Nanobody variants against a Trichoplax methylated-DNA--protein-cysteine methyltransferase

An aspartate on a target helix, flanked by loops with accessible backbone, marked the site studied here. The target was the Trichoplax methylated-DNA--protein-cysteine methyltransferase, or possibly one domain of it, and the binder was a nanobody. All structures were computed, and changes in binding reflect how a predictive model judged each interface, not measurements.

Target sequence: MDDEIEMAEVLVPIGKIRIQLSAGILNKIKILPAQGKCVKVARLDGDFKQLSPPMQKCVEWMLAYFNNIKQMPLNASELPLPAFDEDSFTSKVYKTLTEEIGPGKTISYGDLASLAGRDRAARAVGSAMKRNDLPIVIPCHRVVKNDGGLGNYSSYNGCITKEWLIKHEQSC

Starting nanobody: QVQLVESGGGLVQAEGSLRLSCLVSGDTSNAVFLGWYRQAPGKQREFVARILSSGGITYADSVRGRFTISKDNSKKTLYLQMGSLQPEDTAVYYCRLGQGRGYWGQGTQVTVSS

In silico complex, binder last:
Amino acid sequence: MDDEIEMAEVLVPIGKIRIQLSAGILNKIKILPAQGKCVKVARLDGDFKQLSPPMQKCVEWMLAYFNNIKQMPLNASELPLPAFDEDSFTSKVYKTLTEEIGPGKTISYGDLASLAGRDRAARAVGSAMKRNDLPIVIPCHRVVKNDGGLGNYSSYNGCITKEWLIKHEQSC
Amino acid sequence: QVQLVESGGGLVQAEGSLRLSCLVSGDTSNAVFLGWYRQAPGKQREFVARILSSGGITYADSVRGRFTISKDNSKKTLYLQMGSLQPEDTAVYYCRLGQGRGYWGQGTQVTVSS
């Protein structure tokens, strides 16, 4: 099936967020540099009413994350996410991360591996974090090293963005 | 600054019972789980049981049906009730808090004699 790719961009304090749907399924989020000054209040770049209903949900979720995180309905599973593969450890890691490690919380790579069913699979969790195509929605920024260090972050501006997201969630 | 202090270990005969306690102090408002791990001589530390902040409880297969994890929030204490103990349950038992980097207690020795 050749289904239409839909994109939307949300301007945010850390740059902009590009959201991509493929056939109505959220399949990519990118954190990108702003062109010019960053906004203080997140807003859609474009016309909300022209977005498909599934994209409207993703945009509303993202705006709430940056502007209203304390009042946010935090059920990312209501978004049009790719199907869960119950045989995939990577899918179990993403599901555990989104369901159990909410805003303001962090967890080590090893503990997340254990929660996802494999006690000594911290490296596999690290690989899952690197492959995460849906940052923020699947909150890989909340996974930290055993020594308290942030570790790597593959999105724009690396650990600066990771630290910002953690502090954003903790300060609210 | 979180501290975890285990107690209740000791020597017990096979088929006996023991109850371990873990006193938790400090700010745990962002905890993801509390749990028990153990390390037998010459082996790596292994998962035993955990309670998620969401309420879910998980046991290792080797202890399911014999051990019961619980907590008392008013006493800030995590418990492990161990029944039908066997010599292979002999280990140092550790309390773990899943919050950020994670925290360990000092451990308490459990020795099960045949």
């Amino acid at each position: 099936m050749d289904d239409e790719i839909e994109m939307a961009e949300v301007l945010v304090p850390i740059g902009k967020i590009r959201i991509q749907l493929s056939a109505g399924i959220l399949n990519k989020i990118k954190i990108l540099p702003a062109q010019g000054k960053c906004v203080k209040v997140a807003r859609l770049d474009g016309d909300f009413k022209q977005l498909s209903p599934p994209m409207q949900k993703c945009v509303e979720w993202m705006l709430a994350y940056f502007n209203n995180i304390k009042q946010m309905p935090l059920n990312a599973s209501e978004l049009p996410l790719p199907a869960f593969d119950e045989d995939s450890f990577t899918s179990k890691v993403y599901k555990t991360l989104t369901e159990e490690i909410g805003p303001g919380k962090t967890i080590s790579y090893g503990d997340l591996a254990s929660l996802a069913g494999r006690d000594r699979a911290a490296r596999a969790v690290g690989s899952a974090m690197k492959r995460n195509d849906l940052p923020i929605v699947i909150p890989c920024h909340r996974v930290v090293k055993n020594d308290g260090g942030l570790g790597n972050y593959s999105s724009y501006n690396g650990c600066i963005t990771k630290e910002w997201l953690i502090k954003h969630e903790q300060s609210c | 600054q979180v501290q975890l202090v285990e107690s209740g270990g000791g020597l017990v005969q096979a088929e006996g019972s023991l109850r371990l306690s873990c006193l938790v102090s400090g700010d745990t408002s962002n905890a993801v789980f509390l749990g028990w791990y153990r390390q037998a001589p010459g082996k790596q530390r292994e998962f035993v049981a955990r309670i998620l902040s969401s309420g879910g409880i998980t046991y290792a297969d080797s202890v399911r049906g014999r051990f019961t994890i619980s907590k008392d929030n008013s006493k800030k204490t995590l418990y492990l009730q161990m029944g039908s103990l066997q010599p292979e349950d002999t280990a140092v038992y550790y309390c773990r808090l899943g919050q950020g980097r994670g925290y360990w207690g000092q451990g308490t020795q459990v020795t099960v004699s045949s």

Numbering is sequential along each chain, without an antibody scheme. The aspartate, target Asp111, initially formed a salt bridge with nanobody Arg96. Every mutation was made in the nanobody, on the best design so far, called the current lead.

1. Val32Ile altered a CDR1 residue that packed against target Ile101, Lys105 and Ile107. Relative to the starting design, predicted binding deteriorated. The nanobody adopted a different pose, with Ile32 against target Met7, Ala8 and Glu9. The original niche may have been too snug for an extra methyl group.

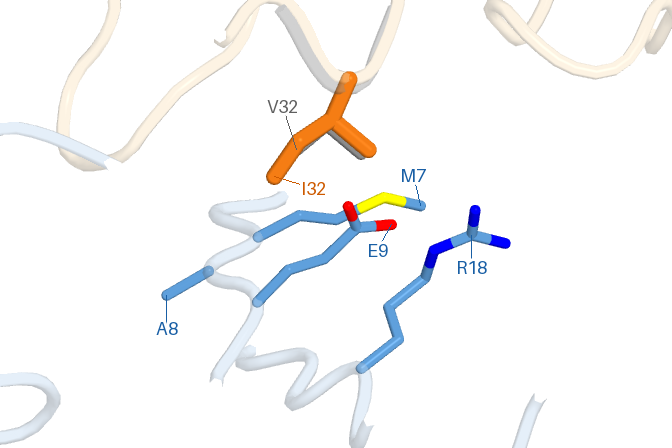
Val32Ile near target Met7, Ala8 and Glu9, with the old binder laid onto the new pose (old side chain gray, new orange, target residues blue). These views use one predicted model apiece and draw its polar contacts as dashes; only those that persist from model to model count as bonds in the text.

2. Asn30Gln + Leu52Asp changed a CDR1 residue that grazed target Gly104 and Lys105, and a CDR2 residue packed against target Glu100 and Leu115. Next to the current lead, the variant was predicted to bind far worse. No reliable pose emerged. Replacing a hydrophobic contact with a carboxylate beside Glu100 was a plausible cause, although the mutations were not separated.

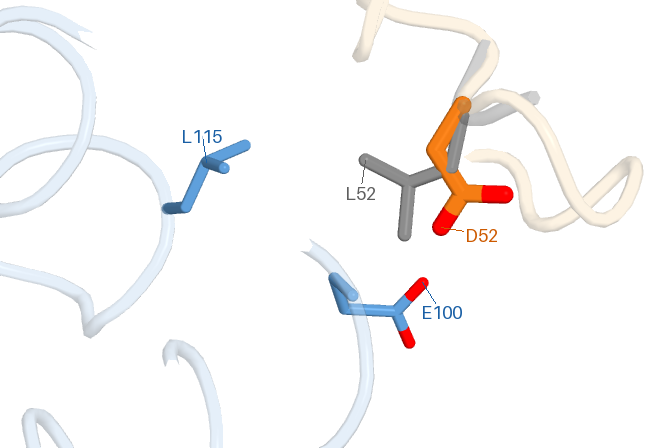
Leu52Asp with target Glu100 and Leu115, the variant laid onto the earlier pose.

3. Ala31Leu + Gly100Ser affected backbone hydrogen bonds, from CDR1 Ala31 to target Lys105 and from CDR3 Gly100 to target Thr106 and Ser108. With both in place, modelled binding was much weaker than for the current lead. The nanobody could not be placed with confidence. Either larger side chain might have obstructed the close approach that these bonds require.

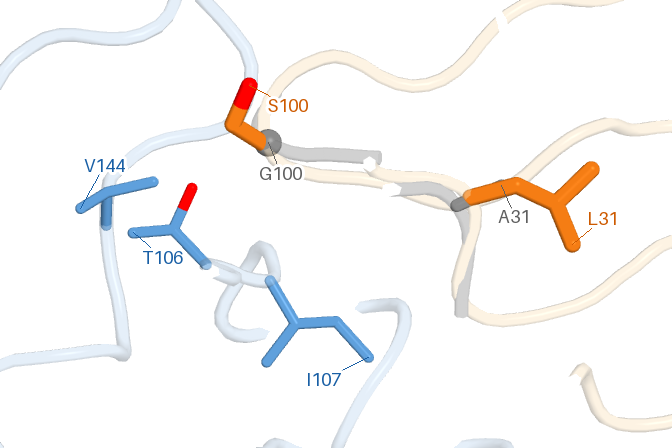
Gly100Ser and Ala31Leu with target Thr106, Ile107 and Val144.

4. Asn30Arg + Gly102Ser replaced residues that only brushed the target, Asn30 at Gly104 and Lys105, and CDR3 Gly102 at Asp111. For this variant, predicted affinity rose, and it became the current lead. Arg30 hydrogen-bonded to the backbone of target Gly104 and Gln170 and packed against the latter. Ser102 bonded to target Asp111 and, through its backbone, Asn146. The added polar contacts apparently outweighed small losses elsewhere, though neither mutation could be credited separately.

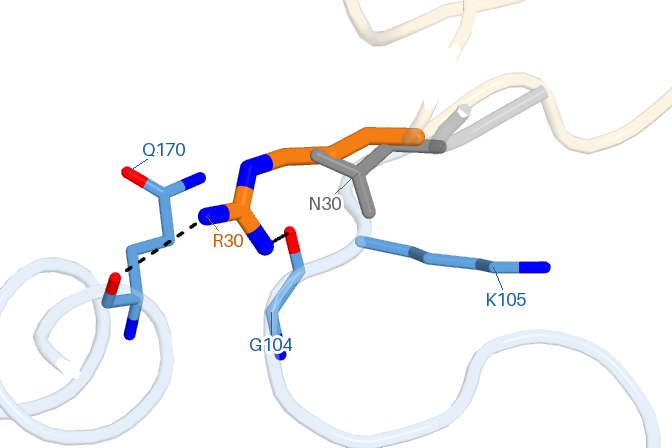
Asn30Arg with target Gly104, Lys105 and Gln170.

5. Gly100Arg put a long, charged side chain on the CDR3 glycine that had paired with the target backbone at Thr106 and Ser108. After this mutation, the nanobody was expected to hold on far more loosely than the current lead. No dependable pose was found, suggesting that arginine had no room where the backbones met.

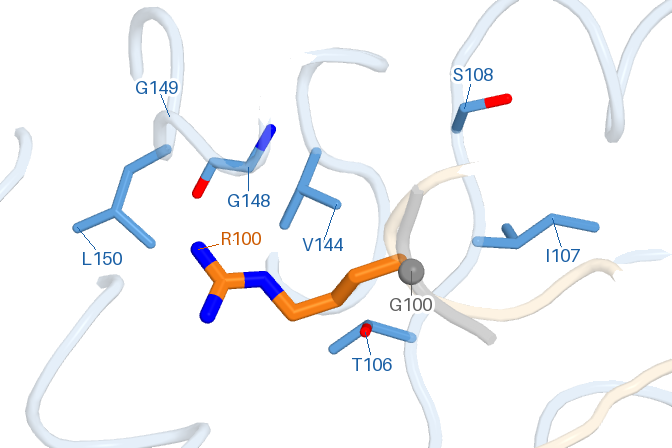
Gly100Arg laid onto the earlier pose, among target Thr106, Ile107, Ser108 and Val144.

6. Arg101Lys shortened a CDR3 residue that packed against target Asn146 and hydrogen-bonded to the Asp147 backbone. Relative to the current lead, predicted binding persisted essentially unchanged, and the mutation was not kept. Lys101 rested against Asp147, while nanobody Ser102 gained a bond to Asn146. The guanidinium group seemed dispensable.

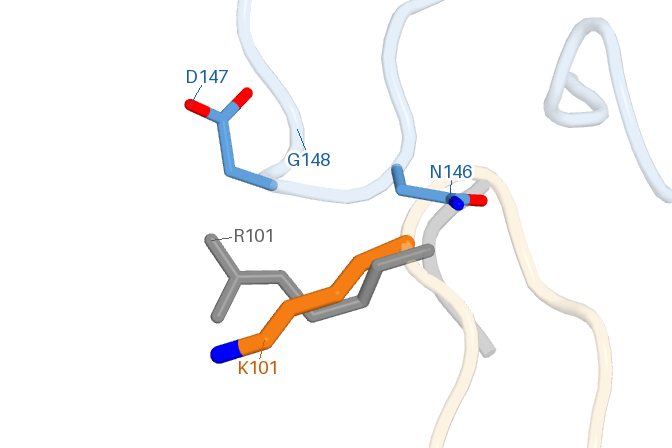
Arg101Lys with target Asn146, Asp147 and Gly148.

7. Arg96Tyr replaced the CDR3 residue that formed the salt bridge with target Asp111. Next to the current lead, the variant was predicted to bind better, and it took over as lead. Tyr96 both hydrogen-bonded to Asp111 and packed against it. Nanobody Phe33 regained packing on target Leu115, and framework Gln44 its bond to target Arg120, while the bonds from nanobody Gly100 to Ser108 and Ser102 to Asp111 disappeared. A ring bearing a hydroxyl may have seated the nanobody better than a flexible charge.

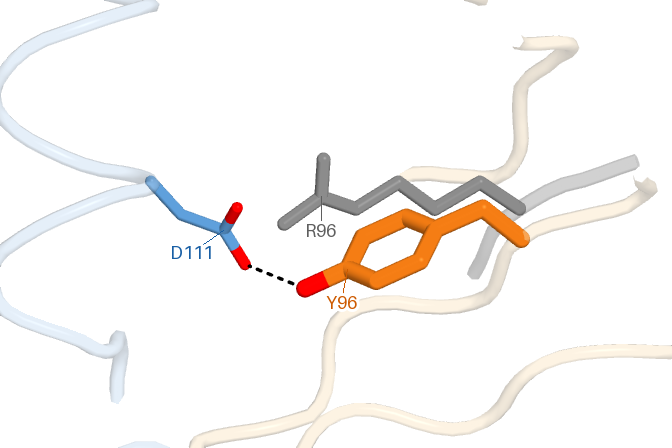
Arg96Tyr with target Asp111.

8. Ser54Glu + Ser102Ala changed a CDR2 serine hydrogen-bonded to target Glu100 and a CDR3 serine paired with the backbone of target Asn146. With both in place, computed binding was much weaker than for the current lead. Ala102 kept the backbone bond, whereas Glu54 found no stable partner. Repulsion from Glu100 was a likely factor, but loss of the Ser102 hydroxyl could also have mattered.

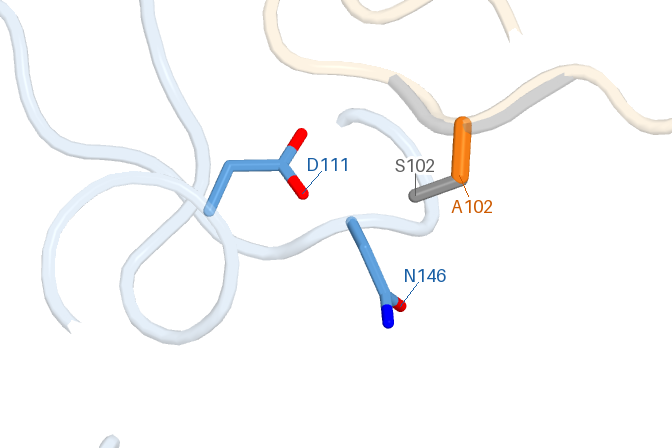
Ser102Ala with target Asp111 and Asn146.

9. Gly100Thr added a branched side chain where the nanobody backbone bonded to that of target Thr106. For this variant, predicted affinity fell sharply below that of the current lead. Thr100 hydrogen-bonded to Thr106, but the backbone pairing was gone. Nanobody Arg101 also lost target Asp147, and nanobody Ser53 lost target Lys105. Even a modest side chain appeared to disturb the loop's fit.

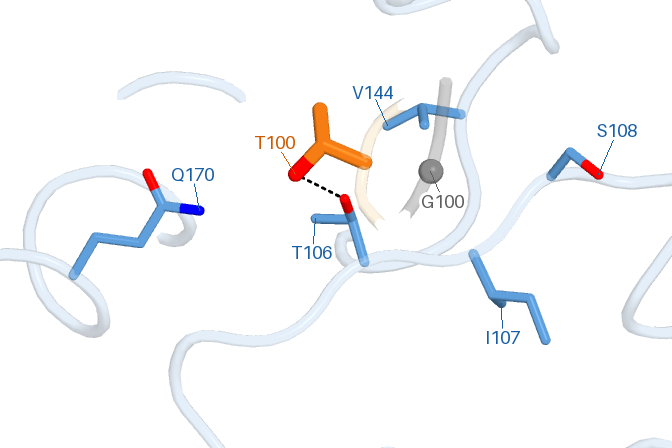
Gly100Thr with target Thr106, Ile107, Ser108 and Val144.

10. Arg30Asn restored the original residue in place of the arginine that reached target Gly104 and Gln170. After this reversion, the nanobody was predicted to hold on more loosely than the current lead. Asn30 bonded to the Gly104 backbone but missed Gln170, and the bond from nanobody Ser53 to target Lys105 lapsed. This single change supported a contribution from arginine, probably through its reach.

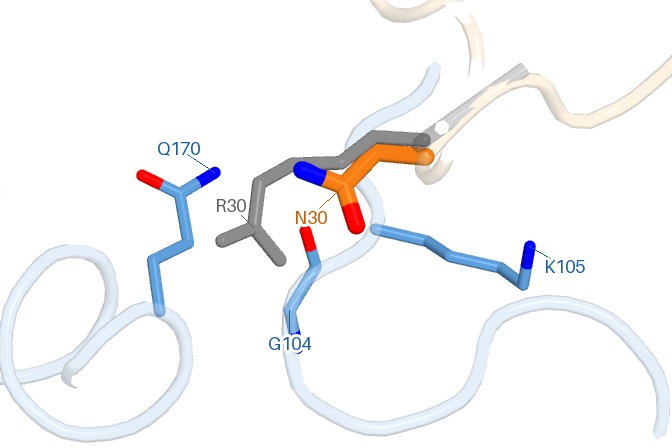
Arg30Asn with target Gly104, Lys105 and Gln170.

11. Arg30Leu + Ser53Asp + Tyr96Arg altered the residues hydrogen-bonded to target Gly104 and Gln170, Lys105, and Asp111, respectively. Relative to the current lead, modelled binding deteriorated markedly. Leu30 packed against Gly104 and Lys105, while Asp53 and Arg96 formed salt bridges with Lys105 and Asp111. The charge pairs apparently could not offset removal of Arg30 and Tyr96, each favored in an earlier single comparison.

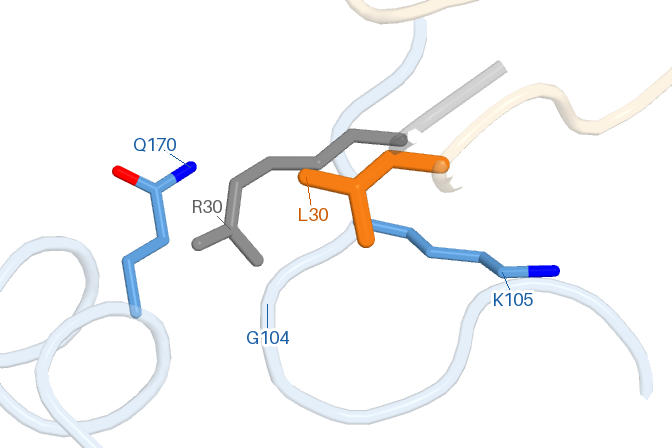
Arg30Leu with target Gly104, Lys105 and Gln170.

12. Arg30Gly removed the side chain that engaged target Gly104 and Gln170. Next to the current lead, the variant was expected to bind worse. Gly30 merely skimmed target Lys105, and nanobody Val32 and Ser53 lost their contacts with that lysine. Arginine may therefore also have steadied the neighboring interface.

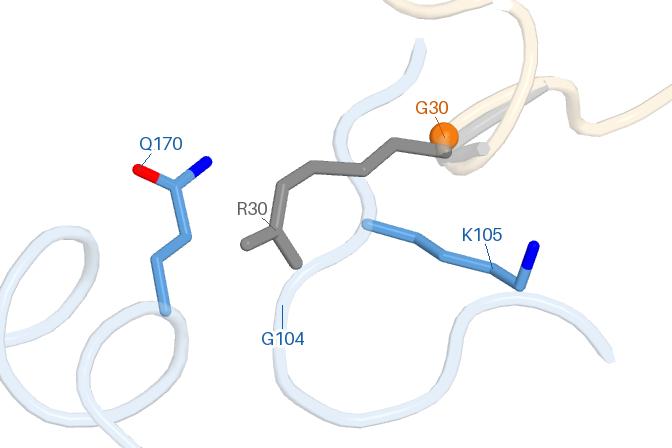
Arg30Gly with target Gly104, Lys105 and Gln170.

13. Phe33Tyr + Arg50Trp + Gly100Leu involved all three CDRs. Phe33 had packed against target Asp111 and Leu115, Arg50 had bonded to target Ser114 and touched Leu115, and Gly100 had paired with target Thr106. With these mutations in place, predicted binding was far weaker than for the current lead. The pose could not be assigned reliably. Earlier results at position 100 made the leucine a sufficient explanation, leaving the aromatic substitutions unjudged.

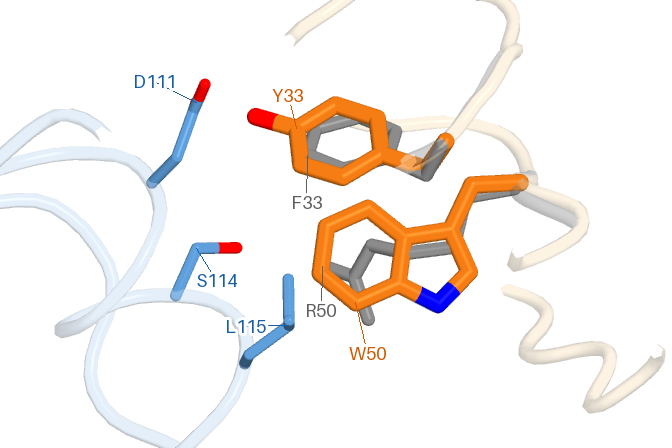
Phe33Tyr and Arg50Trp laid onto the earlier pose, with target Asp111, Ser114 and Leu115.

14. Arg101Lys + Ser102Thr changed adjacent CDR3 residues, the first contacting target Asp147 and Gly148, the second the Asn146 backbone. For this variant, computed affinity fell relative to the current lead. Lys101 packed against Asn146, and Thr102 bonded to both Asn146 and target Asp111. However, nanobody Tyr96 lost its bond to Asp111, and framework Gln44 and Arg45 lost contacts with target Arg120. The branched threonine may have shifted the nanobody.

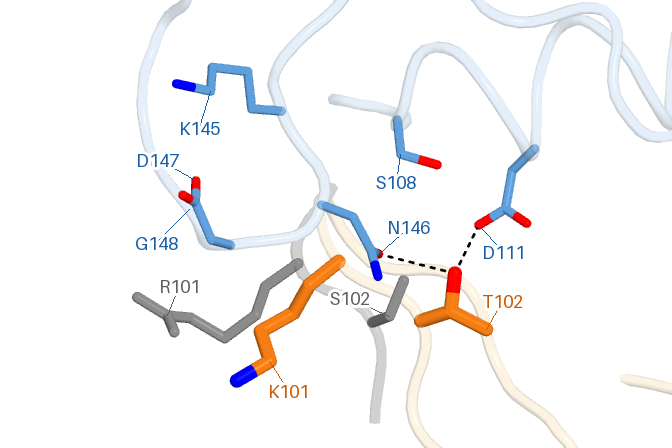
Arg101Lys and Ser102Thr with target Asp111, Asn146, Asp147 and Gly148.

15. Gly98Phe placed a ring at a CDR3 position that had scarcely touched target Asp111. After this mutation, the nanobody was predicted to hold on more loosely than the current lead. Phe98 packed broadly against target Thr106 to Ser108 and Val144 to Asn146. Meanwhile, nanobody Ala31 lost its bond to target Lys105, and Phe33 its packing on target Leu115. The ring probably acted as a wedge, gaining local contact at the expense of the overall fit.

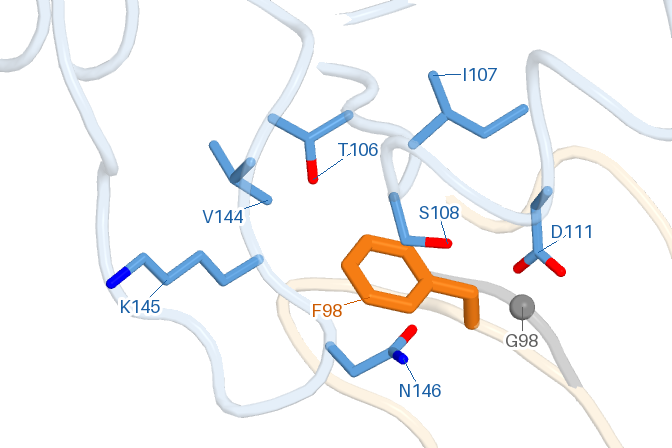
Gly98Phe with target Thr106, Ile107, Ser108, Val144 and Asn146.

16. Arg101Lys was tested alone on the Tyr96 background, where the arginine bonded to the target Asp147 backbone and packed against Asp147 and Gly148. Relative to the current lead, predicted binding remained about level, and the lead stood. Lys101 retained only packing on Asp147. This tolerance pointed to the threonine, alone or in combination, as the liability in candidate 14.

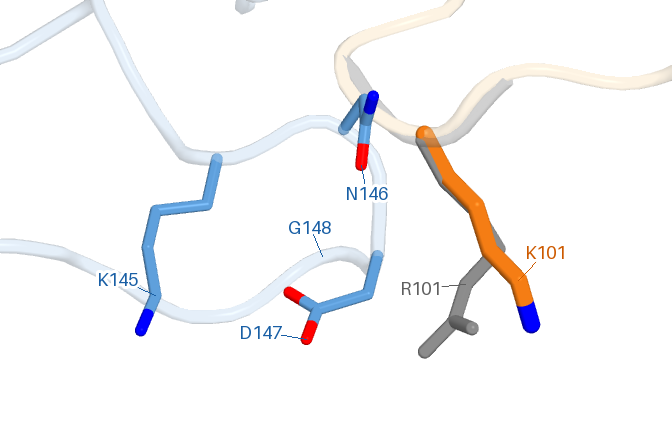
Arg101Lys with target Lys145, Asn146, Asp147 and Gly148.

17. Ser53Asp replaced the CDR2 serine hydrogen-bonded to target Lys105. Next to the current lead, the variant was predicted to bind about equally well and was not adopted. Asp53 formed a salt bridge with Lys105, while nanobody Gln44 lost packing on target Arg120. The cost of stripping water from the charges may have cancelled their attraction.

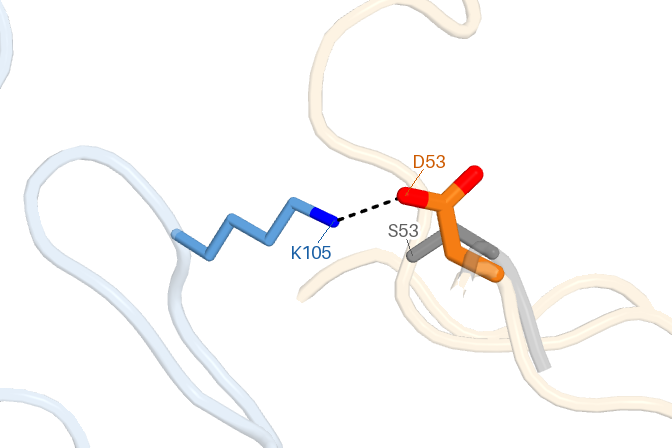
Ser53Asp with target Lys105.

18. Gly56Arg + Gly98Ser + Arg101Lys changed a CDR2 glycine without a steady partner, the glycine near target Asp111, and the arginine on target Asp147 and Gly148. With all three in place, modelled binding was stronger than for the current lead, and they were retained. Arg56 formed a salt bridge with target Glu100, which lost its bond to nanobody Ser54. Ser98 hydrogen-bonded to Asp111, and Lys101 packed against Asp147. Because Arg101Lys alone had been neutral, the gain probably came from one or both glycine replacements.

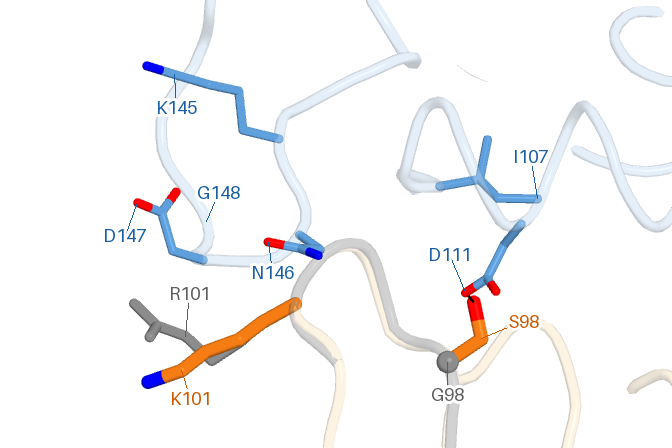
Arg101Lys and Gly98Ser with target Asp111, Asn146, Asp147 and Gly148.

Candidate 18 was the best design overall, carrying Asn30Arg + Gly56Arg + Arg96Tyr + Gly98Ser + Arg101Lys + Gly102Ser. Its interface was modelled with confidence, and its predicted binding far exceeded that of the starting nanobody.

Final nanobody: QVQLVESGGGLVQAEGSLRLSCLVSGDTSRAVFLGWYRQAPGKQREFVARILSSGRITYADSVRGRFTISKDNSKKTLYLQMGSLQPEDTAVYYCYLSQGKSYWGQGTQVTVSS

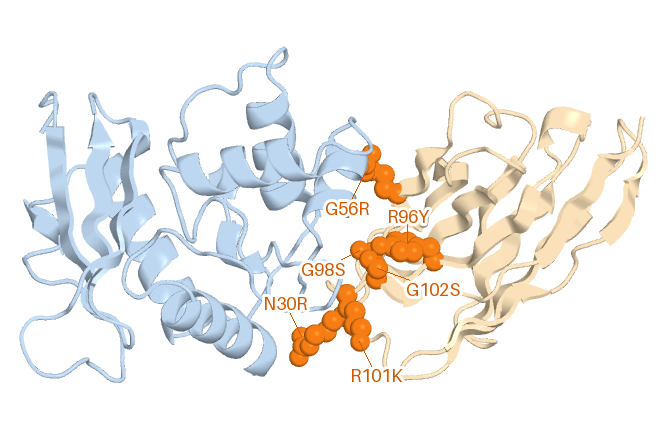
The final complex, with the target pale blue, the nanobody pale orange and side chains that differ from the start as orange spheres.

The predictions favored a binder that met target Asp111 with neutral hydroxyl groups, from Tyr96 and possibly Ser98, and reached the backbone of target Gly104 and Gln170 with the long Arg30. Glycine was preferred at nanobody position 100, where the backbone paired with target Thr106. The best design also kept hydrophobic packing from Val32 on target Ile101 and Ile107 and from Phe33 and Leu52 on target Leu115, along with hydrogen bonds from Arg50 to target Ser114 and Gln44 to target Arg120. Arginine or lysine served at nanobody position 101, and serine or aspartate at 53. Arg56 opposite target Glu100 and serine at 102 were supported only through combined mutations.

The predictions disfavored side chains at nanobody position 100, a shorter residue at 30, isoleucine at 32, a bulky ring at 98 and, less certainly, threonine at 102 or acidic residues facing target Glu100. New contacts were of little value when they displaced existing ones.